The target is Helix-hairpin-helix DNA-binding motif class 1 domain-containing protein, from unclassified Candidatus Rokubacteria.

Target sequence: MIAVLLTPFPALGAQHSGSHEASASVPAVNINTADVKELMTLSGVGRKVAEKIVEYRQTHGPFKKPEELRKIDGIGAALWERNRDRIVIK

Starting nanobody, numbered sequentially like the target: QVQLVESGGGSVQAGGSLRLSCVASGDISNIIAVGWFRQAPGKEREGVAALFLATGNAYYADSVKGRFTVSLDNAKNTVYLQMNSLKPEDTALYYCAAISSTNGYIWDEDDYDYWGQGTQVTVSA

Every structure and binding effect here is a computer prediction, not a measurement.

## Phe52 and Tyr59

What happens with glutamine in place of Phe52 and histidine in place of Tyr59, both in the nanobody's CDR2 loop?

The mutant is predicted to bind far worse than the starting design, which remains the parent sequence. In the parent, Phe52 rests against Glu55, Gln58 and Thr59 on a target helix, while Tyr59 hydrogen-bonds to that glutamate and touches that threonine. The mutant has no reliable pose, but its smaller, more polar side chains may cover the helix less well.

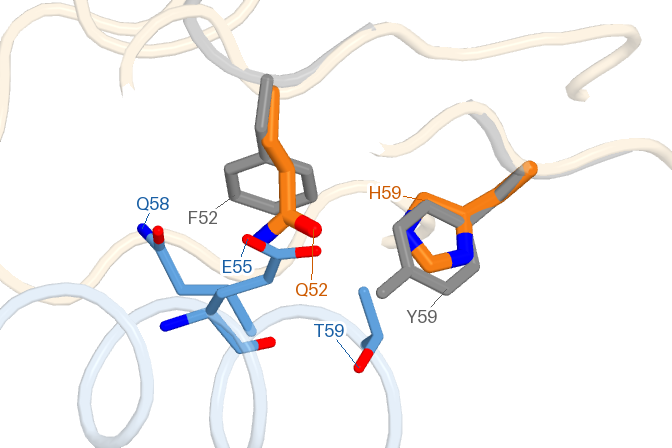
Glutamine and histidine (orange) in place of Phe52 and Tyr59 (gray), overlaid on the parent's pose beside target Glu55, Gln58 and Thr59 (blue). These views use one predicted model apiece and draw its polar contacts as dashes; the text follows the consensus of the predictions, so the two can differ.

## Tyr105 and Ile106

How does CDR3 take to arginine in place of Tyr105 and leucine in place of Ile106?

Predicted binding is far worse. Both original residues lie against target Gln58 and Thr59, and Ile106 shares a backbone-to-backbone hydrogen bond with Gln58. Added charge or altered branching could disturb this fit, though the mutant's placement is too uncertain to tell.

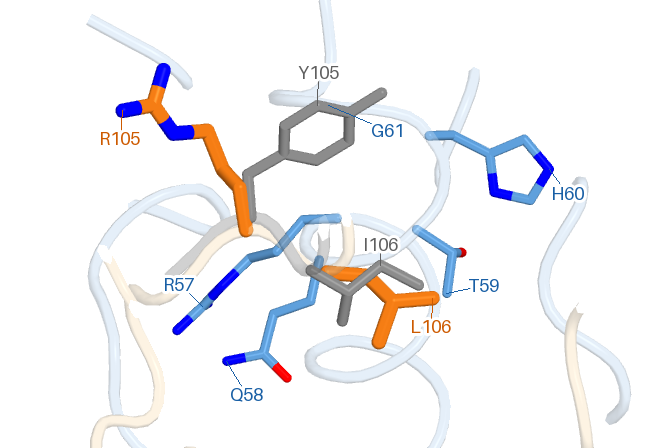
Arginine and leucine in place of Tyr105 and Ile106, with target Arg57 through Gly61.

## Positions 52 and 59

What about tyrosine in place of Phe52, together with leucine in place of Tyr59?

This pair is also predicted to bind far worse, and no dependable complex emerges. Leucine cannot make Tyr59's hydrogen bond to target Glu55, and an extra hydroxyl at binder position 52 might crowd the helix. Either mutation could be responsible.

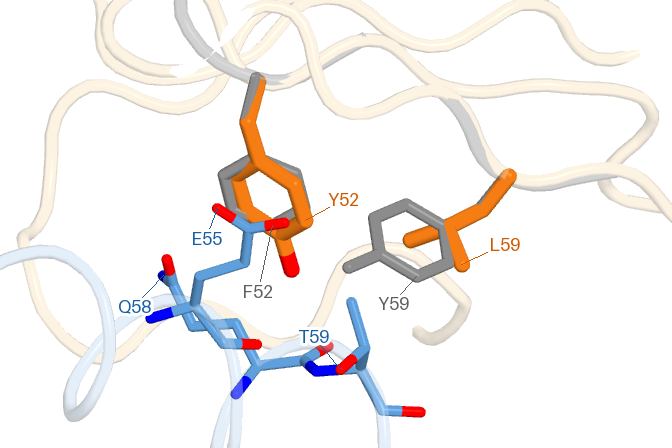
Tyrosine and leucine in place of Phe52 and Tyr59, overlaid on the parent's pose beside target Glu55, Gln58 and Thr59.

## Tyr59 and Thr102

What follows from serine in place of Tyr59 and, in CDR3, tryptophan in place of Thr102?

The mutant is predicted to bind worse. The parent's Thr102 sits against target Asp35 and Val54 and hydrogen-bonds to Arg57 and Gln58. The new contacts are uncertain, but tryptophan may be too bulky there, and serine too short to reach target Glu55.

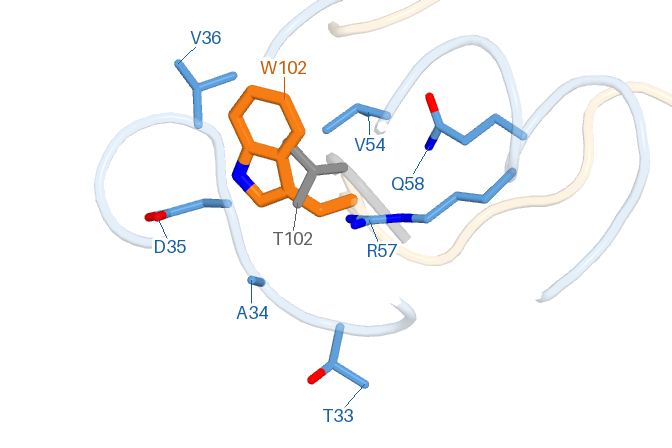
Tryptophan in place of Thr102, near target Asp35, Val54, Arg57 and Gln58.

## Ile99 and Ser101

How does the nanobody fare with leucine in place of Ile99 and arginine in place of Ser101, both in CDR3?

It is predicted to bind worse. Leucine only grazes target Gln58, as isoleucine does, and arginine keeps serine's backbone hydrogen bond to it. The cost may be an indirect shift in the loop, since binder Thr102 loses its packing against target Val54 and Asn103 its hydrogen bond to target Arg57.

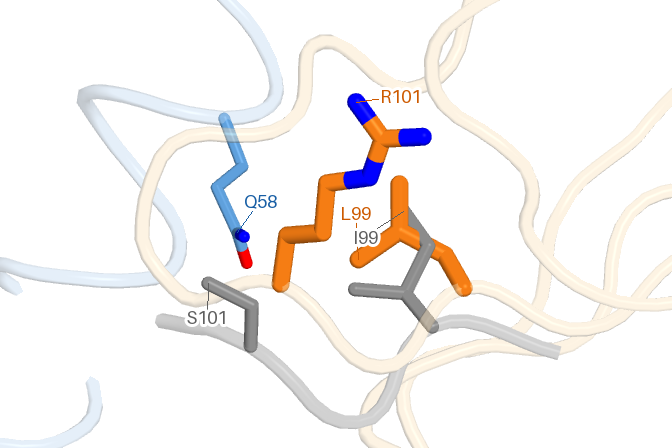
Leucine and arginine in place of Ile99 and Ser101, with target Gln58.

## Thr102 and Asn103

What if CDR3 carries proline in place of Thr102 and lysine in place of Asn103?

Worse binding is predicted. Proline keeps the contact with target Asp35 and the backbone hydrogen bonds, but loses Val54 and has no hydroxyl to offer Arg57. Lysine leans on target Thr33 instead of bonding to Arg57, whose positive charge may make it a poor neighbour.

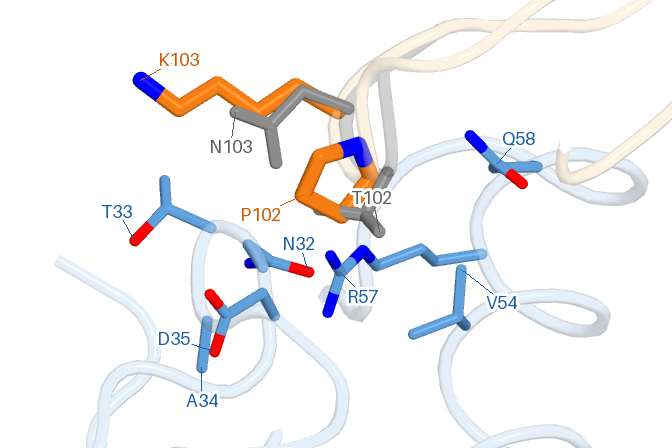
Proline and lysine in place of Thr102 and Asn103, near target Thr33, Asp35, Val54 and Arg57.

## Thr102 and Tyr105

What does asparagine do in place of both Thr102 and Tyr105?

This mutant is predicted to bind worse. Asn102 retains target Asp35 and a backbone bond to Arg57 but drops threonine's other contacts. Asn105 merely skims target Gln58 through Gly61, where tyrosine packs, suggesting that a small polar group covers this surface poorly. Binder Phe52 also loses target Thr59, and Asn103 its bond to target Arg57.

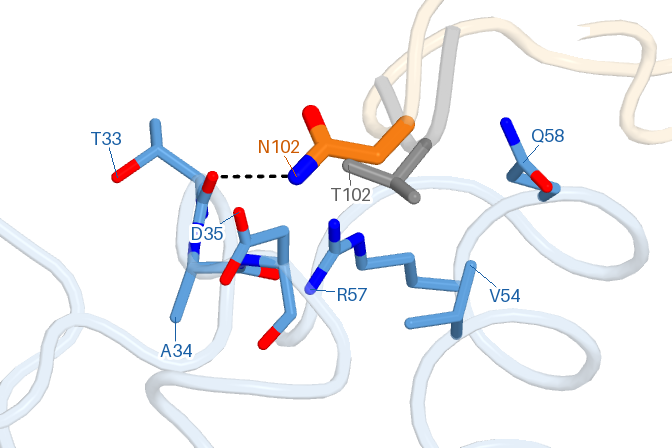
Asparagine in place of Thr102, near target Asp35, Val54, Arg57 and Gln58.

## Tyr59 and Gly104

What comes of lysine in place of Tyr59 and leucine in place of CDR3's Gly104?

The pair is predicted to bind far worse, with no trustworthy pose. Lysine's charge complements target Glu55, but it lacks tyrosine's flat packing surface. Gly104 bonds to target Gln58 through its backbone, possibly in a conformation that leucine cannot easily adopt.

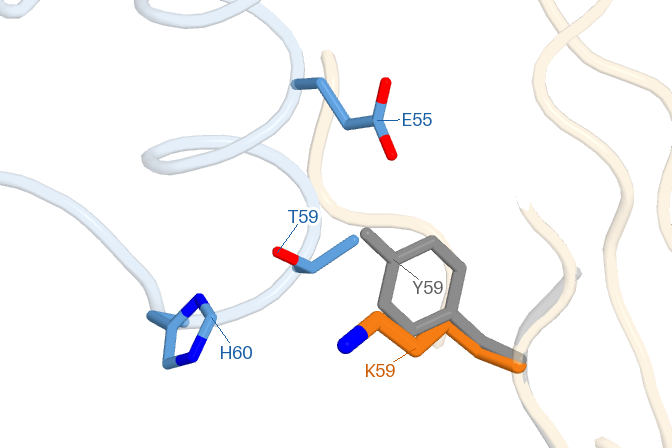
Lysine in place of Tyr59, overlaid on the parent's pose beside target Glu55, Thr59 and His60.

## Asn57 and Asn103

What is the effect of arginine in place of CDR2's Asn57 and serine in place of Asn103?

Binding is predicted to be worse. In the parent sequence, Asn57 hydrogen-bonds to target Glu55 and Asn103 to target Arg57. The mutant cannot be placed with confidence, though arginine may be too long for a site where several binder residues already surround the glutamate.

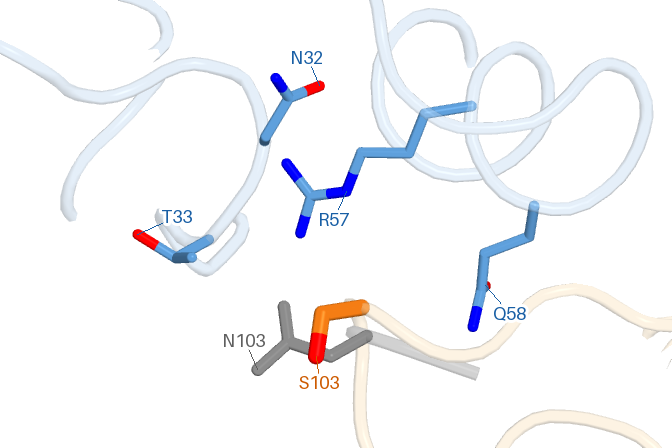
Serine in place of Asn103, near target Asn32, Thr33, Arg57 and Gln58.

## Positions 59 and 102

How do tryptophan in place of Tyr59 and tyrosine in place of Thr102 work out?

The mutant is predicted to bind far worse, and its contacts are unresolved. Tryptophan stays aromatic but lacks the hydroxyl suited to target Glu55, while tyrosine may overfill the space beside target Asp35 and Val54.

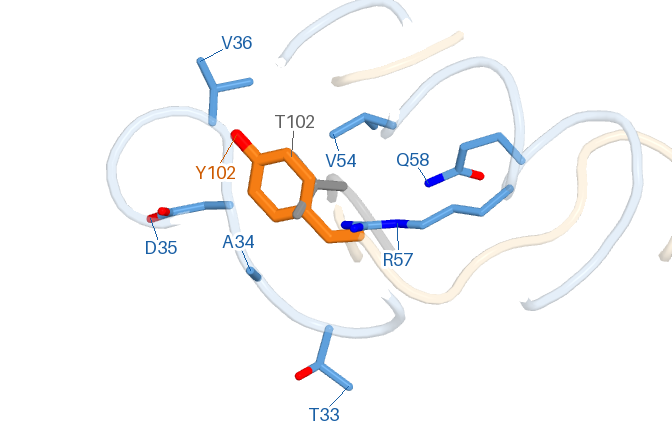
Tyrosine in place of Thr102, near target Asp35, Val54, Arg57 and Gln58.

## Positions 105 and 106

What about phenylalanine in place of Tyr105 and proline in place of Ile106?

Far worse binding is predicted, without a settled pose. Phenylalanine removes only a hydroxyl, whereas proline restricts the backbone and removes its amide hydrogen. That could break the backbone pairing with target Gln58, although neither mutation is tested alone.

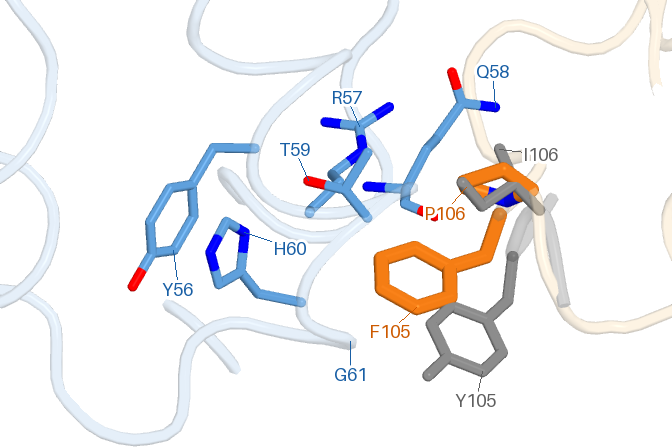
Phenylalanine and proline in place of Tyr105 and Ile106, overlaid on the parent's pose beside target Tyr56 through Gly61.

## Thr55 and Asp110

What happens with serine in place of CDR2's Thr55 and glycine in place of CDR3's Asp110?

This mutant is predicted to bind better and becomes the parent sequence. Serine keeps the hydrogen bond to target Glu55 without threonine's packing, and binder Asn103 gains a contact with target Thr33. Position 110 has no stable target contact before or after, so the contacts do not clearly explain the gain.

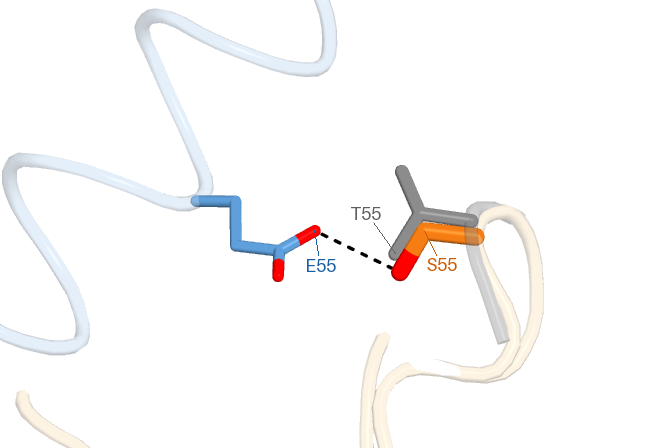
Serine in place of Thr55, with target Glu55.

## Ile32 and Asn103

What if the nanobody has lysine in place of CDR1's Ile32 and serine in place of Asn103?

It is predicted to bind worse. Lysine loses isoleucine's faint touch on target Gln58. Serine, perhaps too short, trades asparagine's packing against target Thr33 and hydrogen bond to Arg57 for glancing contacts. Binder Thr102 also loses its packing against target Asp35.

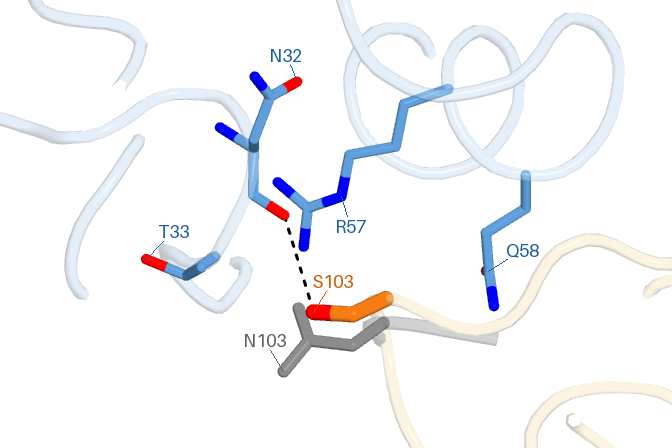
Serine in place of Asn103, beside target Asn32, Thr33, Arg57 and Gln58.

## Ala54 and Glu109

What follows from serine in place of CDR2's Ala54 and proline in place of CDR3's Glu109?

Better binding is predicted, and both mutations join the parent sequence. Alanine hardly reaches target Glu51, whereas serine hydrogen-bonds to it, engaging another acidic side chain on the helix. That bond plausibly helps, but proline, which like Glu109 makes no lasting target contact, might contribute by stiffening CDR3.

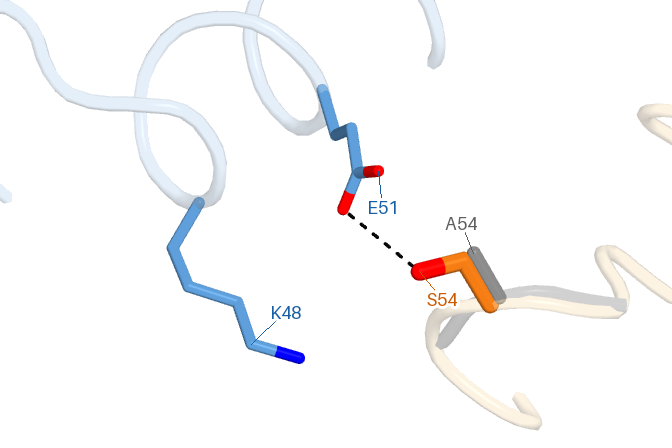
Serine in place of Ala54, with target Lys48 and Glu51.

## Tyr59 and Asn103

How does a mutant fare with alanine in place of Tyr59 and aspartate in place of Asn103?

It is predicted to bind far worse. Aspartate forms a salt bridge with target Arg57, and binder Trp107 gains a hydrogen bond to the backbone of target Thr59. Yet alanine loses target Glu55 and scarcely meets Thr59, while binder Phe52 and Asn57 lose packing on the same helix. The CDR2 losses appear to outweigh the new bonds.

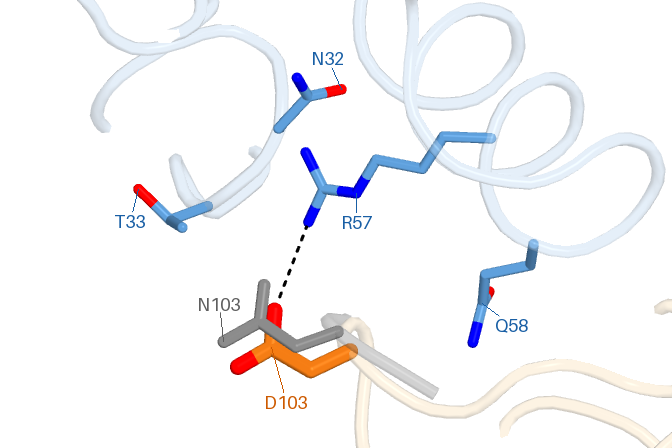
Aspartate in place of Asn103, near target Asn32, Thr33, Arg57 and Gln58.

## Ile32 and Phe52

What comes of glutamine in place of Ile32 and lysine in place of Phe52?

Predicted binding is far worse, and the pose is unreliable. Ile32 only brushes target Gln58, while Phe52 spans target Glu55, Gln58 and Thr59. Exchanging that ring for a flexible, charged chain is therefore the likelier cause.

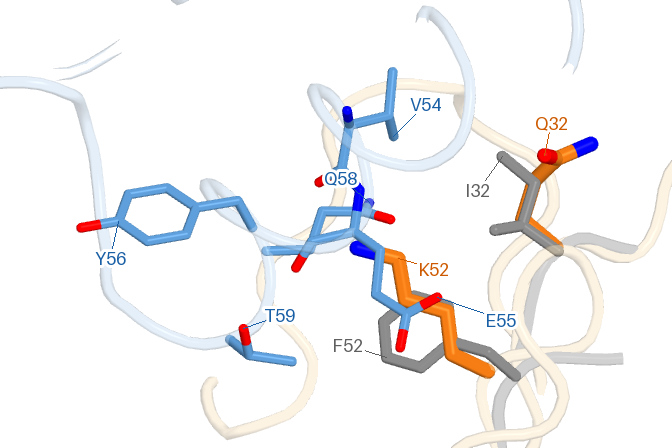
Glutamine and lysine in place of Ile32 and Phe52, overlaid on the parent's pose beside target Glu55, Gln58 and Thr59.

## Asn103 and Tyr105

What does leucine do in place of both Asn103 and Tyr105?

The mutant is predicted to bind better, so both leucines enter the parent sequence. Leu103 rests against target Thr33, and Leu105 keeps tyrosine's packing on target Gln58 but not on Thr59 or Gly61. The side-chain hydrogen bonds from Asn103 and Thr102 to target Arg57 disappear. Nonpolar packing may be worth more here than bonds that compete with water, though the contacts alone do not account for the gain.

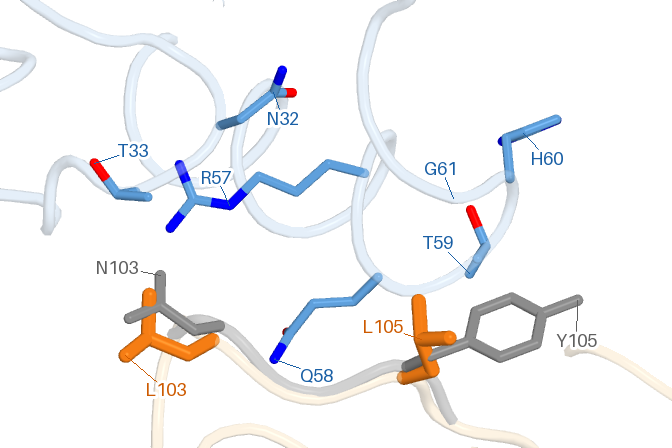
Leucines in place of Asn103 and Tyr105, near target Thr33 and Arg57 through Gly61.

## Thr102 and Trp107

What if CDR3 carries histidine in place of Thr102 and tyrosine in place of Trp107?

This mutant is predicted to bind worse. Histidine keeps the backbone bond to target Arg57, touches Asp35 and hydrogen-bonds to the backbone of Thr33, but gives up Val54. Tyrosine settles against target Thr59, which tryptophan only grazes. Losing the nonpolar Val54 contact may cost more than these additions return.

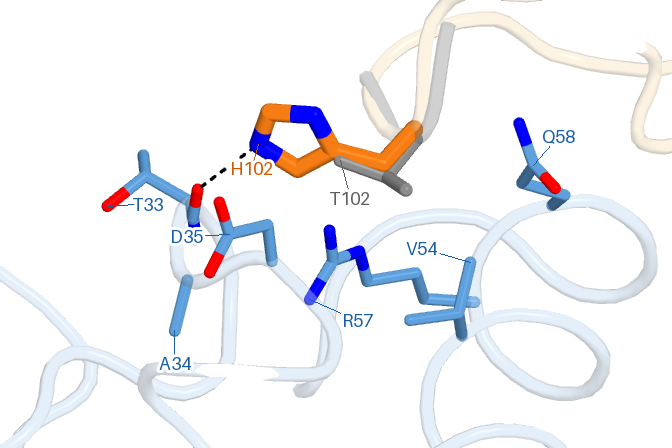
Histidine in place of Thr102, near target Thr33, Asp35, Val54 and Arg57.

## What the target wants

The best design carries Ser54, Ser55, Leu103, Leu105, Pro109 and Gly110. It is predicted to bind far better than the starting nanobody, and its interface is modelled with confidence.

Final sequence: QVQLVESGGGSVQAGGSLRLSCVASGDISNIIAVGWFRQAPGKEREGVAALFLSSGNAYYADSVKGRFTVSLDNAKNTVYLQMNSLKPEDTALYYCAAISSTLGLIWDPGDYDYWGQGTQVTVSA

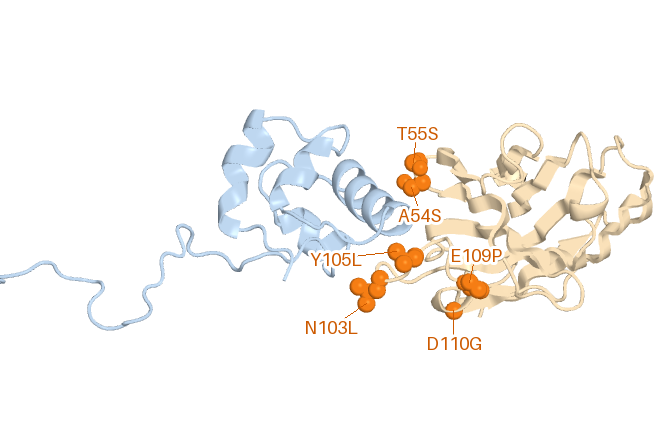
The final complex, with the target pale blue, the nanobody pale orange and side chains that differ from the start as orange spheres.

In CDR2, the predictions favor Phe52 and Tyr59 lying across the target helix at Glu55 and Thr59, with small hydrogen-bond donors alongside: Ser54 for target Glu51, and Ser55 and Asn57 for target Glu55. In CDR3, they favor backbone hydrogen bonds from Ser101, Gly104 and Ile106 to target Gln58, a compact Thr102 against target Val54, and leucines at 103 and 105 against target Thr33 and Gln58.

Because the mutations come in pairs, these preferences are inferences. Still, every mutant that replaces binder Phe52, Tyr59, Thr102, Gly104 or Ile106 is predicted to bind worse, as is every one that adds lysine or arginine, despite the target's acidic residues. The predictions favor avoiding those changes and adjusting the edges of the interface with small polar or aliphatic side chains.